A phenylalanine in a loop marks one end of a largely helical site on the target, a putative mobilization protein from Lactobacillaceae. Facing it is a 65-residue minibinder, two helices joined by a loop. All structures and binding effects here are computed predictions, not laboratory measurements.

Target sequence: MTAQKKRTQINVRLDELELEKVKYSADVLGLSVGQYVKQVVTKSPLIEPKFSPDFQKTAIRQLVGIANNLNQLTRLAHINGTTSTQQAIDQLRKEVDLLWQQLAK

Starting binder: SNNMSKEEIEEKVIELAEKAGEQAKTLLDLVIENYGSISDEILEELKKRVSELQDTVKKIQDLVS

In silico complex, binder last:
Amino acid sequence: MTAQKKRTQINVRLDELELEKVKYSADVLGLSVGQYVKQVVTKSPLIEPKFSPDFQKTAIRQLVGIANNLNQLTRLAHINGTTSTQQAIDQLRKEVDLLWQQLAK
Amino acid sequence: SNNMSKEEIEEKVIELAEKAGEQAKTLLDLVIENYGSISDEILEELKKRVSELQDTVKKIQDLVS
């Protein structure tokens, strides 16, 4: 008598194109959809983030603070009519937003 | 060669981000302190500090790219 491994299940929603691709790929390999998905997922390398989770949390907190200060600067510069530096501050805010997007990926 | 480890990059980015946070706060305080009227002298200081903050952000961008 062989001890049966405990199994668990996940549910994943697919759109029509994703489902057709999975069905086609499973059929080509002679596998059920479930067998195909399990094989692909378990053979794939572990996906790890580019940066450590602690770093991402800390860096994101700092960038949010910078972005908040720059947004306030932009508003105050607009109110005070200090237009000569306003473009540079706005460009810097956009650069910080782009940096946030790089770190979040 | 400049072959920083992941940990060295992460530490440097945090250091630069803290510096950038201080620079952004200084800029904000300067504008608040001069609310309503920015003299030419304060304007030049603002331009200098914006450039310094931009340099700090660029260093971060280079490290994470």
């Amino acid at each position: 008598m062989t001890a049966q491994k405990k199994r668990t299940q996940i549910n994943v929603r697919l759109d029509e194109l994703e489902l057709e691709k999975v069905k086609y790929s499973a059929d080509v390999l002679g596998l059920s959809v479930g067998q195909y998905v399990k094989q692909v997922v378990t053979k794939s390398p572990l996906i790890e983030p580019k940066f450590s989770p602690d770093f991402q949390k800390t860096a994101i907190r700092q960038l949010v603070g910078i972005a908040n200060n720059l947004n306030q600067l932009t508003r105050l510069a607009h109110i005070n009519g200090t237009t000569s530096t306003q473009q540079a501050i706005d460009q810097l805010r956009k650069e910080v937003d782009l940096l946030w997007q790089q770190l979040a990926k | 060669s400049n072959n920083m480890s992941k940990e060295e990059i992460e530490e440097k980015v945090i250091e630069l981000a803290e510096k950038a946070g201080e620079q952004a706060k200084t800029l904000l305080d300067l504008v608040i302190e001069n609310y309503g009227s920015i003299s030419d002298e304060i304007l030049e200081e603002l331009k200098k500090r914006v450039s310094e903050l931009q340099d700090t952000v660029k260093k971060i961008q280079d490290l994470v790219s």

Each variant is made from, and compared with, the best design so far, called the reference.

## Val50Asp

What does Val50Asp do in the binder's second helix? Predicted affinity falls sharply. Valine rests against target Ala88, whereas the variant finds no reliable docking position. A charge is probably costly on this nonpolar patch.

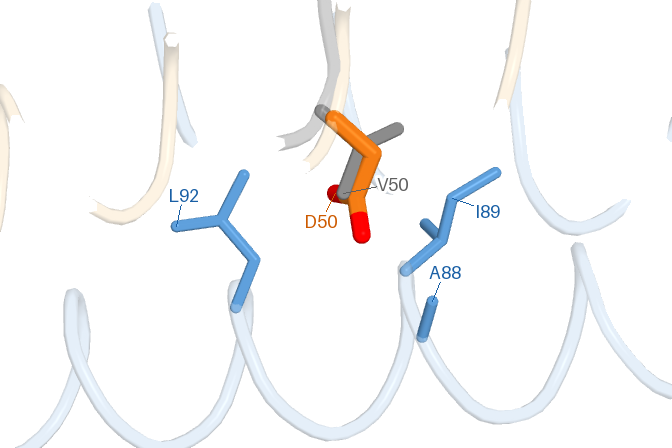
Val50Asp, with the old side chain gray, the new one orange, and target Ala88, Ile89 and Leu92 blue. The close-ups each come from a single predicted structure, whose polar contacts are dashed; the text goes by what most predictions agree on, which may be fewer bonds.

## Glu10Gln

How does Glu10Gln, in the first helix, compare? It is a poorer predicted binder. Glutamate lies against target Phe51 and Phe55 and hydrogen-bonds to the side chain and backbone of Ser52. With glutamine the placement becomes uncertain, perhaps because a neutral amide accepts those bonds less well.

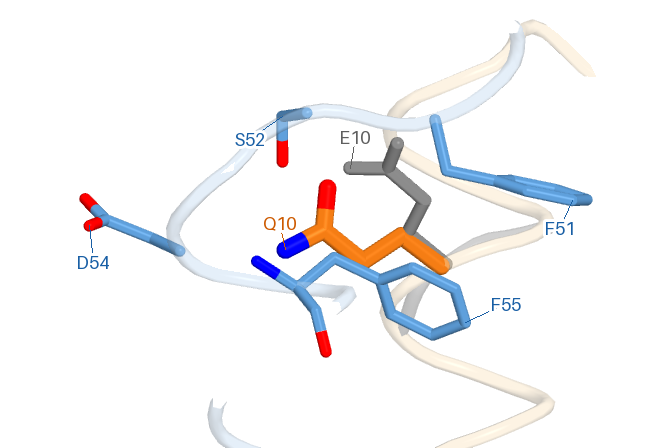
Glu10Gln, overlaid on the reference pose, near target Phe51, Ser52 and Phe55.

## Gly21Ser + Gln61Glu

What follows from Gly21Ser + Gln61Glu, one replacement in each helix? The pair is expected to reduce affinity greatly. Gly21 grazes target Ile66 and Asn69, and Gln61 meets target Leu99. No dependable complex emerges for the variant, so either replacement could be responsible.

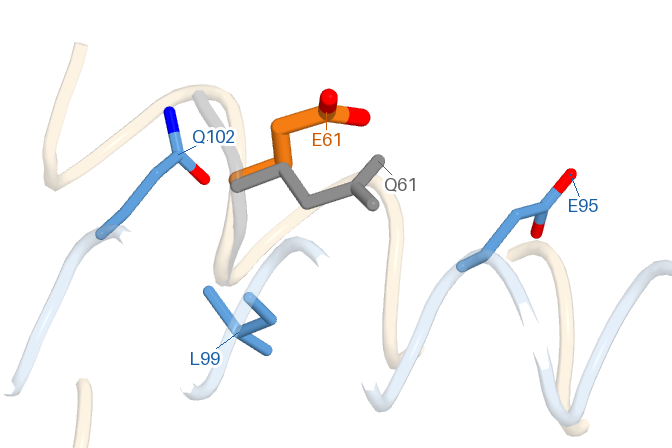
Gln61Glu, overlaid on the reference pose, near target Glu95, Leu99 and Gln102.

## Lys25Trp + Val50Tyr

And two aromatic replacements, Lys25Trp + Val50Tyr? This variant scores far below the reference. Lys25 only brushes target Asn69, while Val50 sits on target Ala88. The new rings may be too bulky, but the docking is too uncertain to blame either.

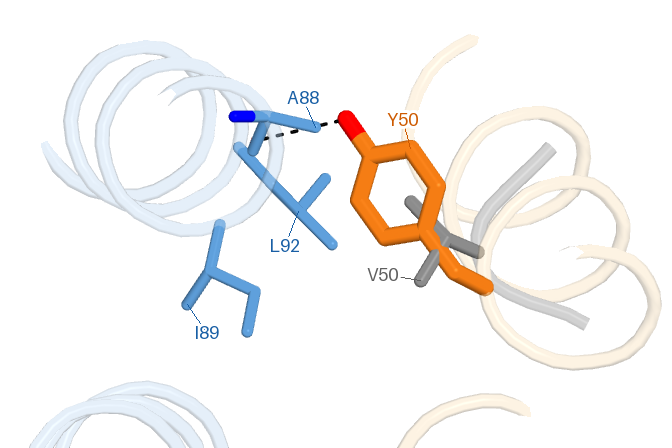
Val50Tyr beside target Ala88, Ile89 and Leu92.

## Lys25Gln + Tyr35Phe

Where does Lys25Gln + Tyr35Phe leave the design? Predicted affinity is about unchanged. Glutamine skims target Asn69 as lysine does. In the binder's loop, phenylalanine keeps target Leu76 and Ile79 but loses Asn80, suggesting that the tyrosine hydroxyl adds little.

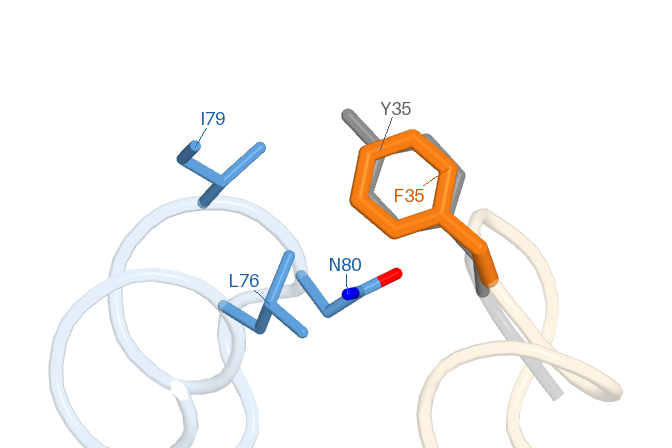
Tyr35Phe beside target Leu76, Ile79 and Asn80.

## Ala20Ile

What happens with Ala20Ile in the first helix? Predicted affinity drops steeply. Alanine just reaches target Ile66, and with isoleucine the binder cannot be placed reliably. There may be too little room for a larger side chain.

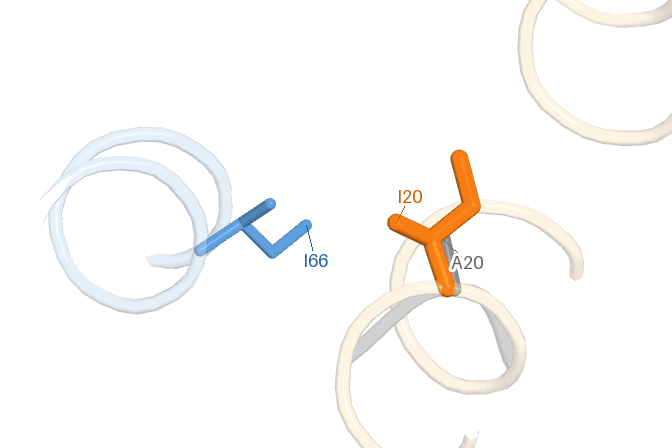
Ala20Ile beside target Ile66.

## Glu18Tyr

Does Glu18Tyr, on the same helix, make a difference? It scores about level with the reference. Tyrosine leans on target Gln62, which glutamate scarcely reaches, so an added contact need not bring a gain.

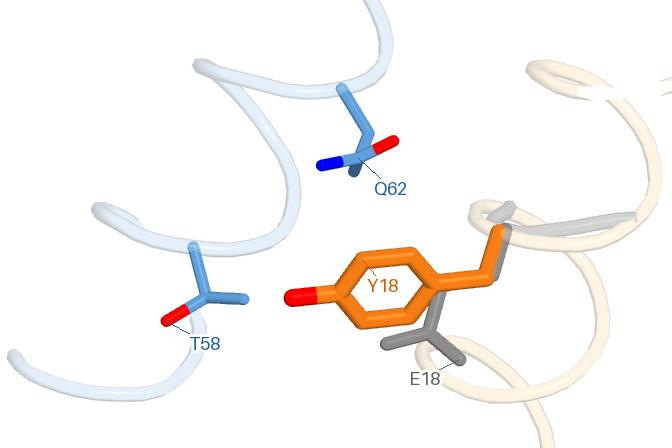
Glu18Tyr near target Thr58 and Gln62.

## Leu27Phe

What of Leu27Phe, one hydrophobic residue for another? The result is a much poorer predicted binder. Leucine nestles against target Leu73 from the first helix, but the variant has no convincing pose. The larger, rigid ring probably fits badly.

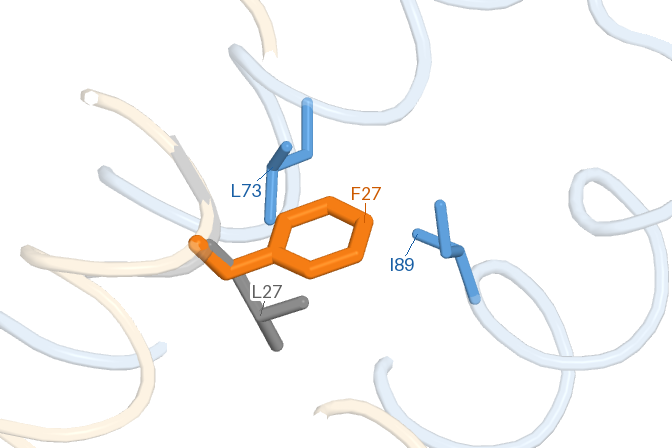
Leu27Phe, overlaid on the reference pose, near target Leu73 and Ile89.

## Ala17Leu + Ile38Trp

How does Ala17Leu + Ile38Trp fare? Predicted affinity rises greatly, and this becomes the reference. In the first helix, alanine meets only target Gln62, whereas leucine also reaches Ala59 and Leu63. In the loop, isoleucine's faint contact with target Thr82 gives way to tryptophan lying against Asn80, although binder Gly36 loses its backbone hydrogen bond to that asparagine. Broader packing likely explains the gain, but neither replacement can be credited alone.

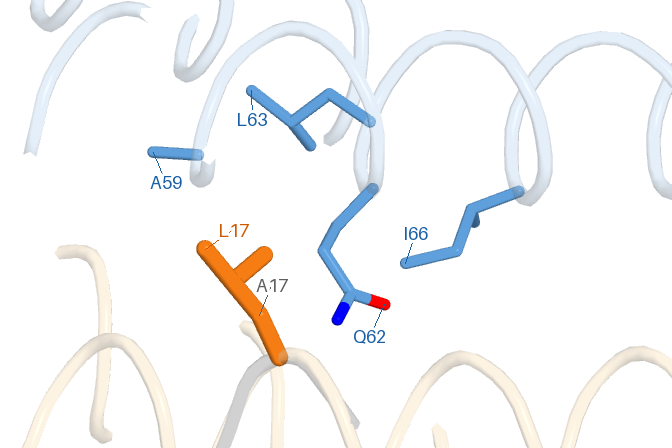
Ala17Leu among target Ala59, Gln62, Leu63 and Ile66.

## Glu10Ala

What does Glu10Ala do in this new background? It is expected to reduce affinity. Alanine still touches target Phe55 but cannot hydrogen-bond to Ser52, and binder Lys6 loses target Phe51. As with glutamine, the missing carboxylate seems to matter.

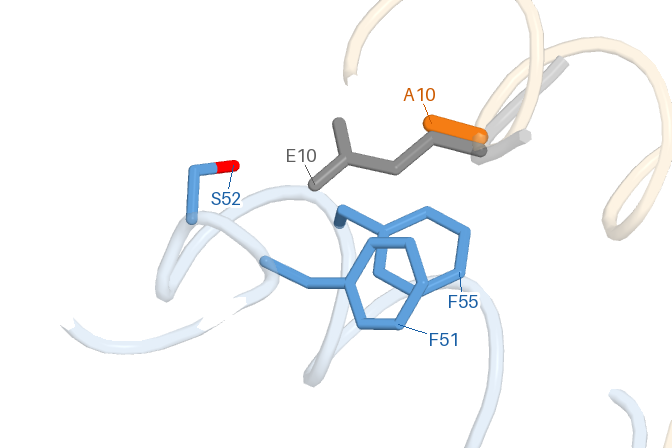
Glu10Ala near target Phe51, Ser52 and Phe55.

## Lys47Thr + Val57Arg

What comes of Lys47Thr + Val57Arg in the second helix? Predicted affinity holds about steady. Position 47 stays marginally in touch with target Thr85. Arginine forms a salt bridge with target Glu95 but gives up valine's packing against Leu92 and Leu99. Elsewhere, too, hydrogen bonds appear as packing is lost, so the changes may cancel.

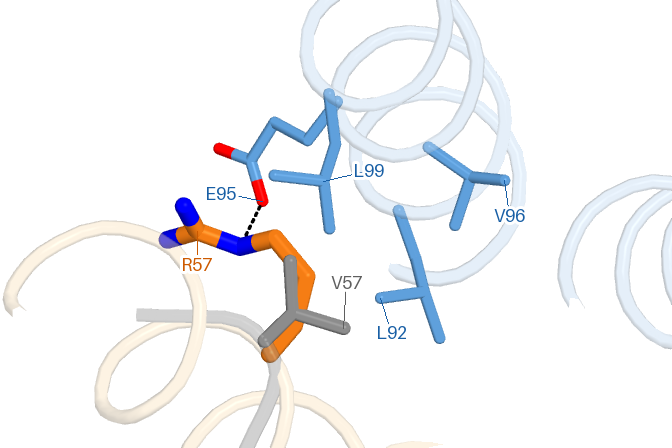
Val57Arg near target Leu92, Glu95 and Leu99.

## Ser37Asp

Does Ser37Asp, in the binder's loop, shift the prediction? Hardly at all. Neither residue makes lasting contact with the target, which probably explains why.

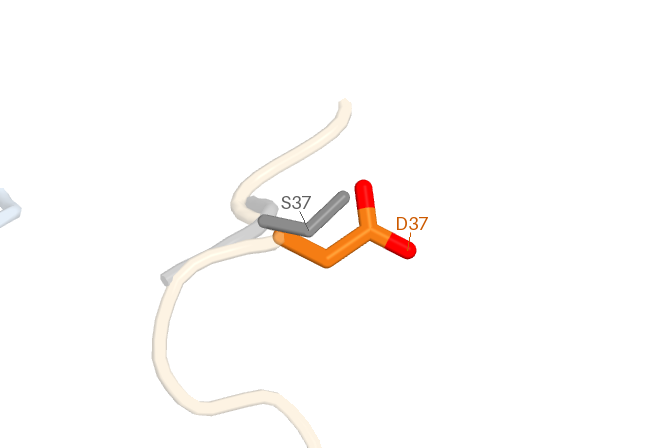
Ser37Asp, with no target residue close enough to draw.

## Gln61Glu

What does Gln61Glu do by itself? It gives a comparable predicted binder, though contact with target Leu99 loosens. This casts suspicion on Gly21Ser in the earlier pair, with the caution that the reference has since changed.

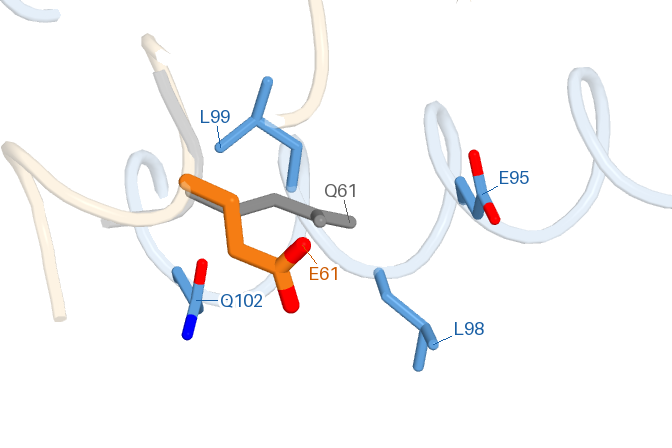
Gln61Glu near target Glu95, Leu98, Leu99 and Gln102.

## Val57Asn

How about the polar replacement Val57Asn? It scores close to the reference. Asparagine keeps target Glu95 and lets go of Leu92 and Leu99. Together with the arginine variant, this suggests that position 57 need not be hydrophobic.

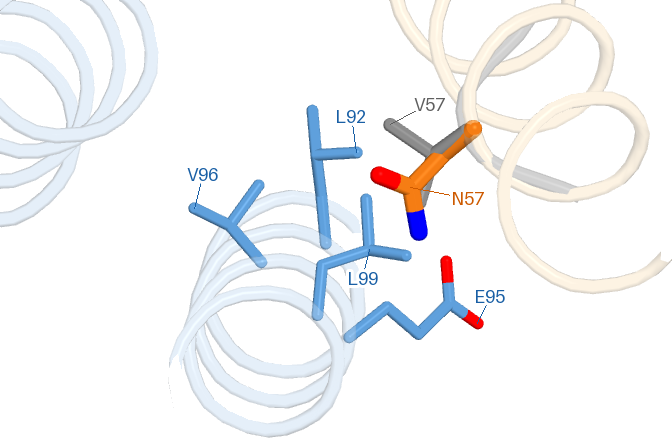
Val57Asn near target Leu92, Glu95 and Leu99.

## Val50Gly

What if Val50Gly removes a side chain altogether? Predicted affinity barely moves. Packing against target Ala88 disappears, leaving a slight touch on Leu92, while binder Lys6 and Gln54 gain hydrogen bonds to the target's Pro49 backbone and Glu95, respectively. This position appears to tolerate a gap better than aspartate's charge, though the backgrounds differ.

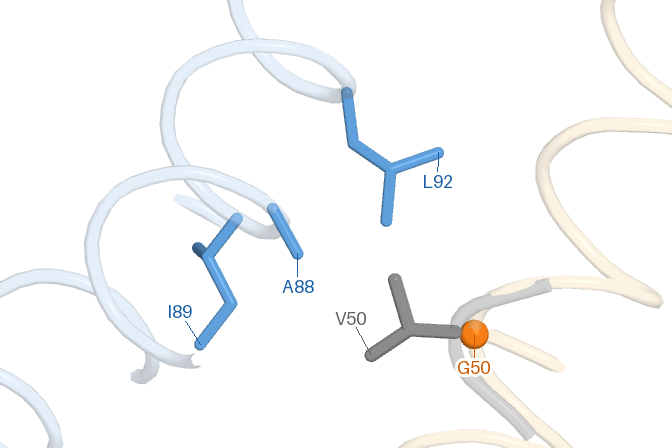
Val50Gly beside target Ala88, Ile89 and Leu92.

## Val31Gly

And the same replacement in the first helix, Val31Gly? It is expected to enhance affinity and is carried forward in the reference. Glycine largely gives up valine's contacts with target Leu73 and Leu76. However, binder Trp38 now reaches target Leu73, binder Ala24 meets target Ile66, and binder Gly36 regains its hydrogen bond to target Asn80. Removing valine plausibly lets the tryptophan and its loop settle closer.

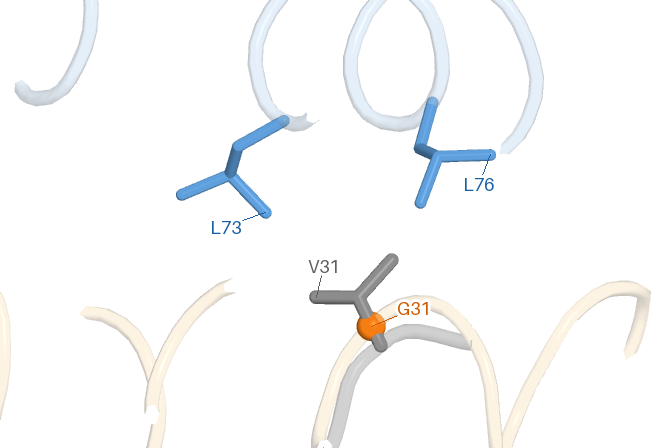
Val31Gly beside target Leu73 and Leu76.

## Glu10Asp + Ala20Arg

What is the effect of Glu10Asp + Ala20Arg? Predicted affinity falls a long way. Aspartate keeps target Phe55 but loses the bonds to Ser52, perhaps because it is too short. Arginine, like alanine, only grazes target Ile66. Binder Lys6 slips off target Phe51, and new contacts elsewhere apparently fail to compensate. Both positions have been sensitive before, so both may contribute.

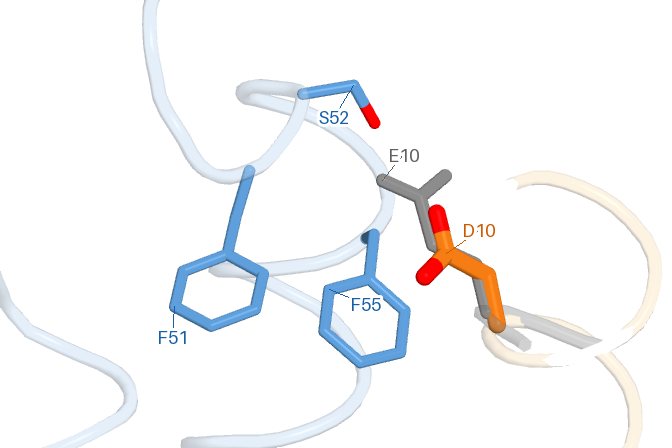
Glu10Asp near target Phe51, Ser52 and Phe55.

## Leu17Thr + Val64Glu

How does the design respond to Leu17Thr + Val64Glu? It scores below the reference. Leu17 covers target Ala59, Gln62 and Leu63, while Val64, ending the second helix, meets target Phe51, Gln102 and Leu103 and bonds through its backbone to Lys50. The variant docks differently, with threonine against target Leu73 and Thr74 and glutamate hydrogen-bonded to target Thr85 and Gln86. Losing hydrophobic anchors may undo the original fit, though the two effects cannot be separated.

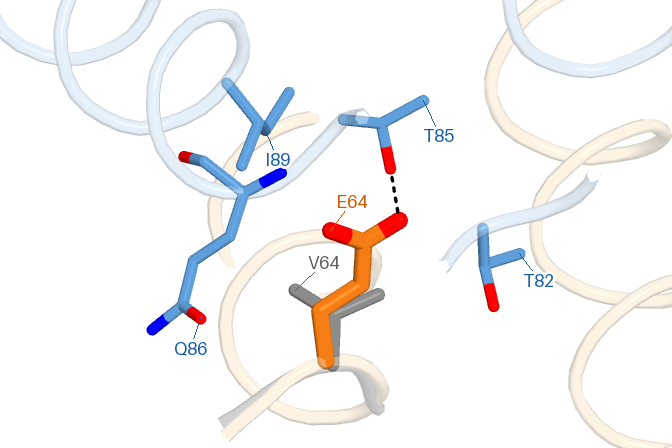
Val64Glu, with the reference binder overlaid on the new pose, near target Thr82, Thr85, Gln86 and Ile89.

## What the target wants

The best design carries Ala17Leu + Val31Gly + Ile38Trp. It is a far better predicted binder than the start, with a confidently modelled interface.

Final binder: SNNMSKEEIEEKVIELLEKAGEQAKTLLDLGIENYGSWSDEILEELKKRVSELQDTVKKIQDLVS

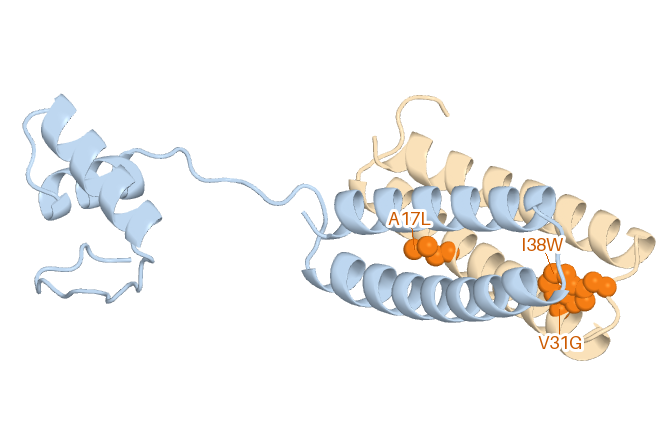
The final complex, with the target pale blue, the binder pale orange, and side chains that differ from the start as orange spheres.

The predictions favor glutamate at binder position 10, with the charge and reach to engage target Ser52. They also favor a run of hydrophobic binder residues: Leu17 against target Ala59 and Leu63, Leu27 against target Leu73, Trp38 across target Leu73, Leu76 and Asn80, and Val64 near target Phe51. The evidence for positions 17, 38 and 64 comes only from paired replacements.

Small residues are favored at binder position 20, possibly at 21, and at 31 when Trp38 is present, while positions 18, 37, 57 and 61 tolerate some change. The predictions argue against aspartate at 50, phenylalanine at 27, bulk at 20, large rings at 25 and 50 together, and polar residues at 17 and 64 together.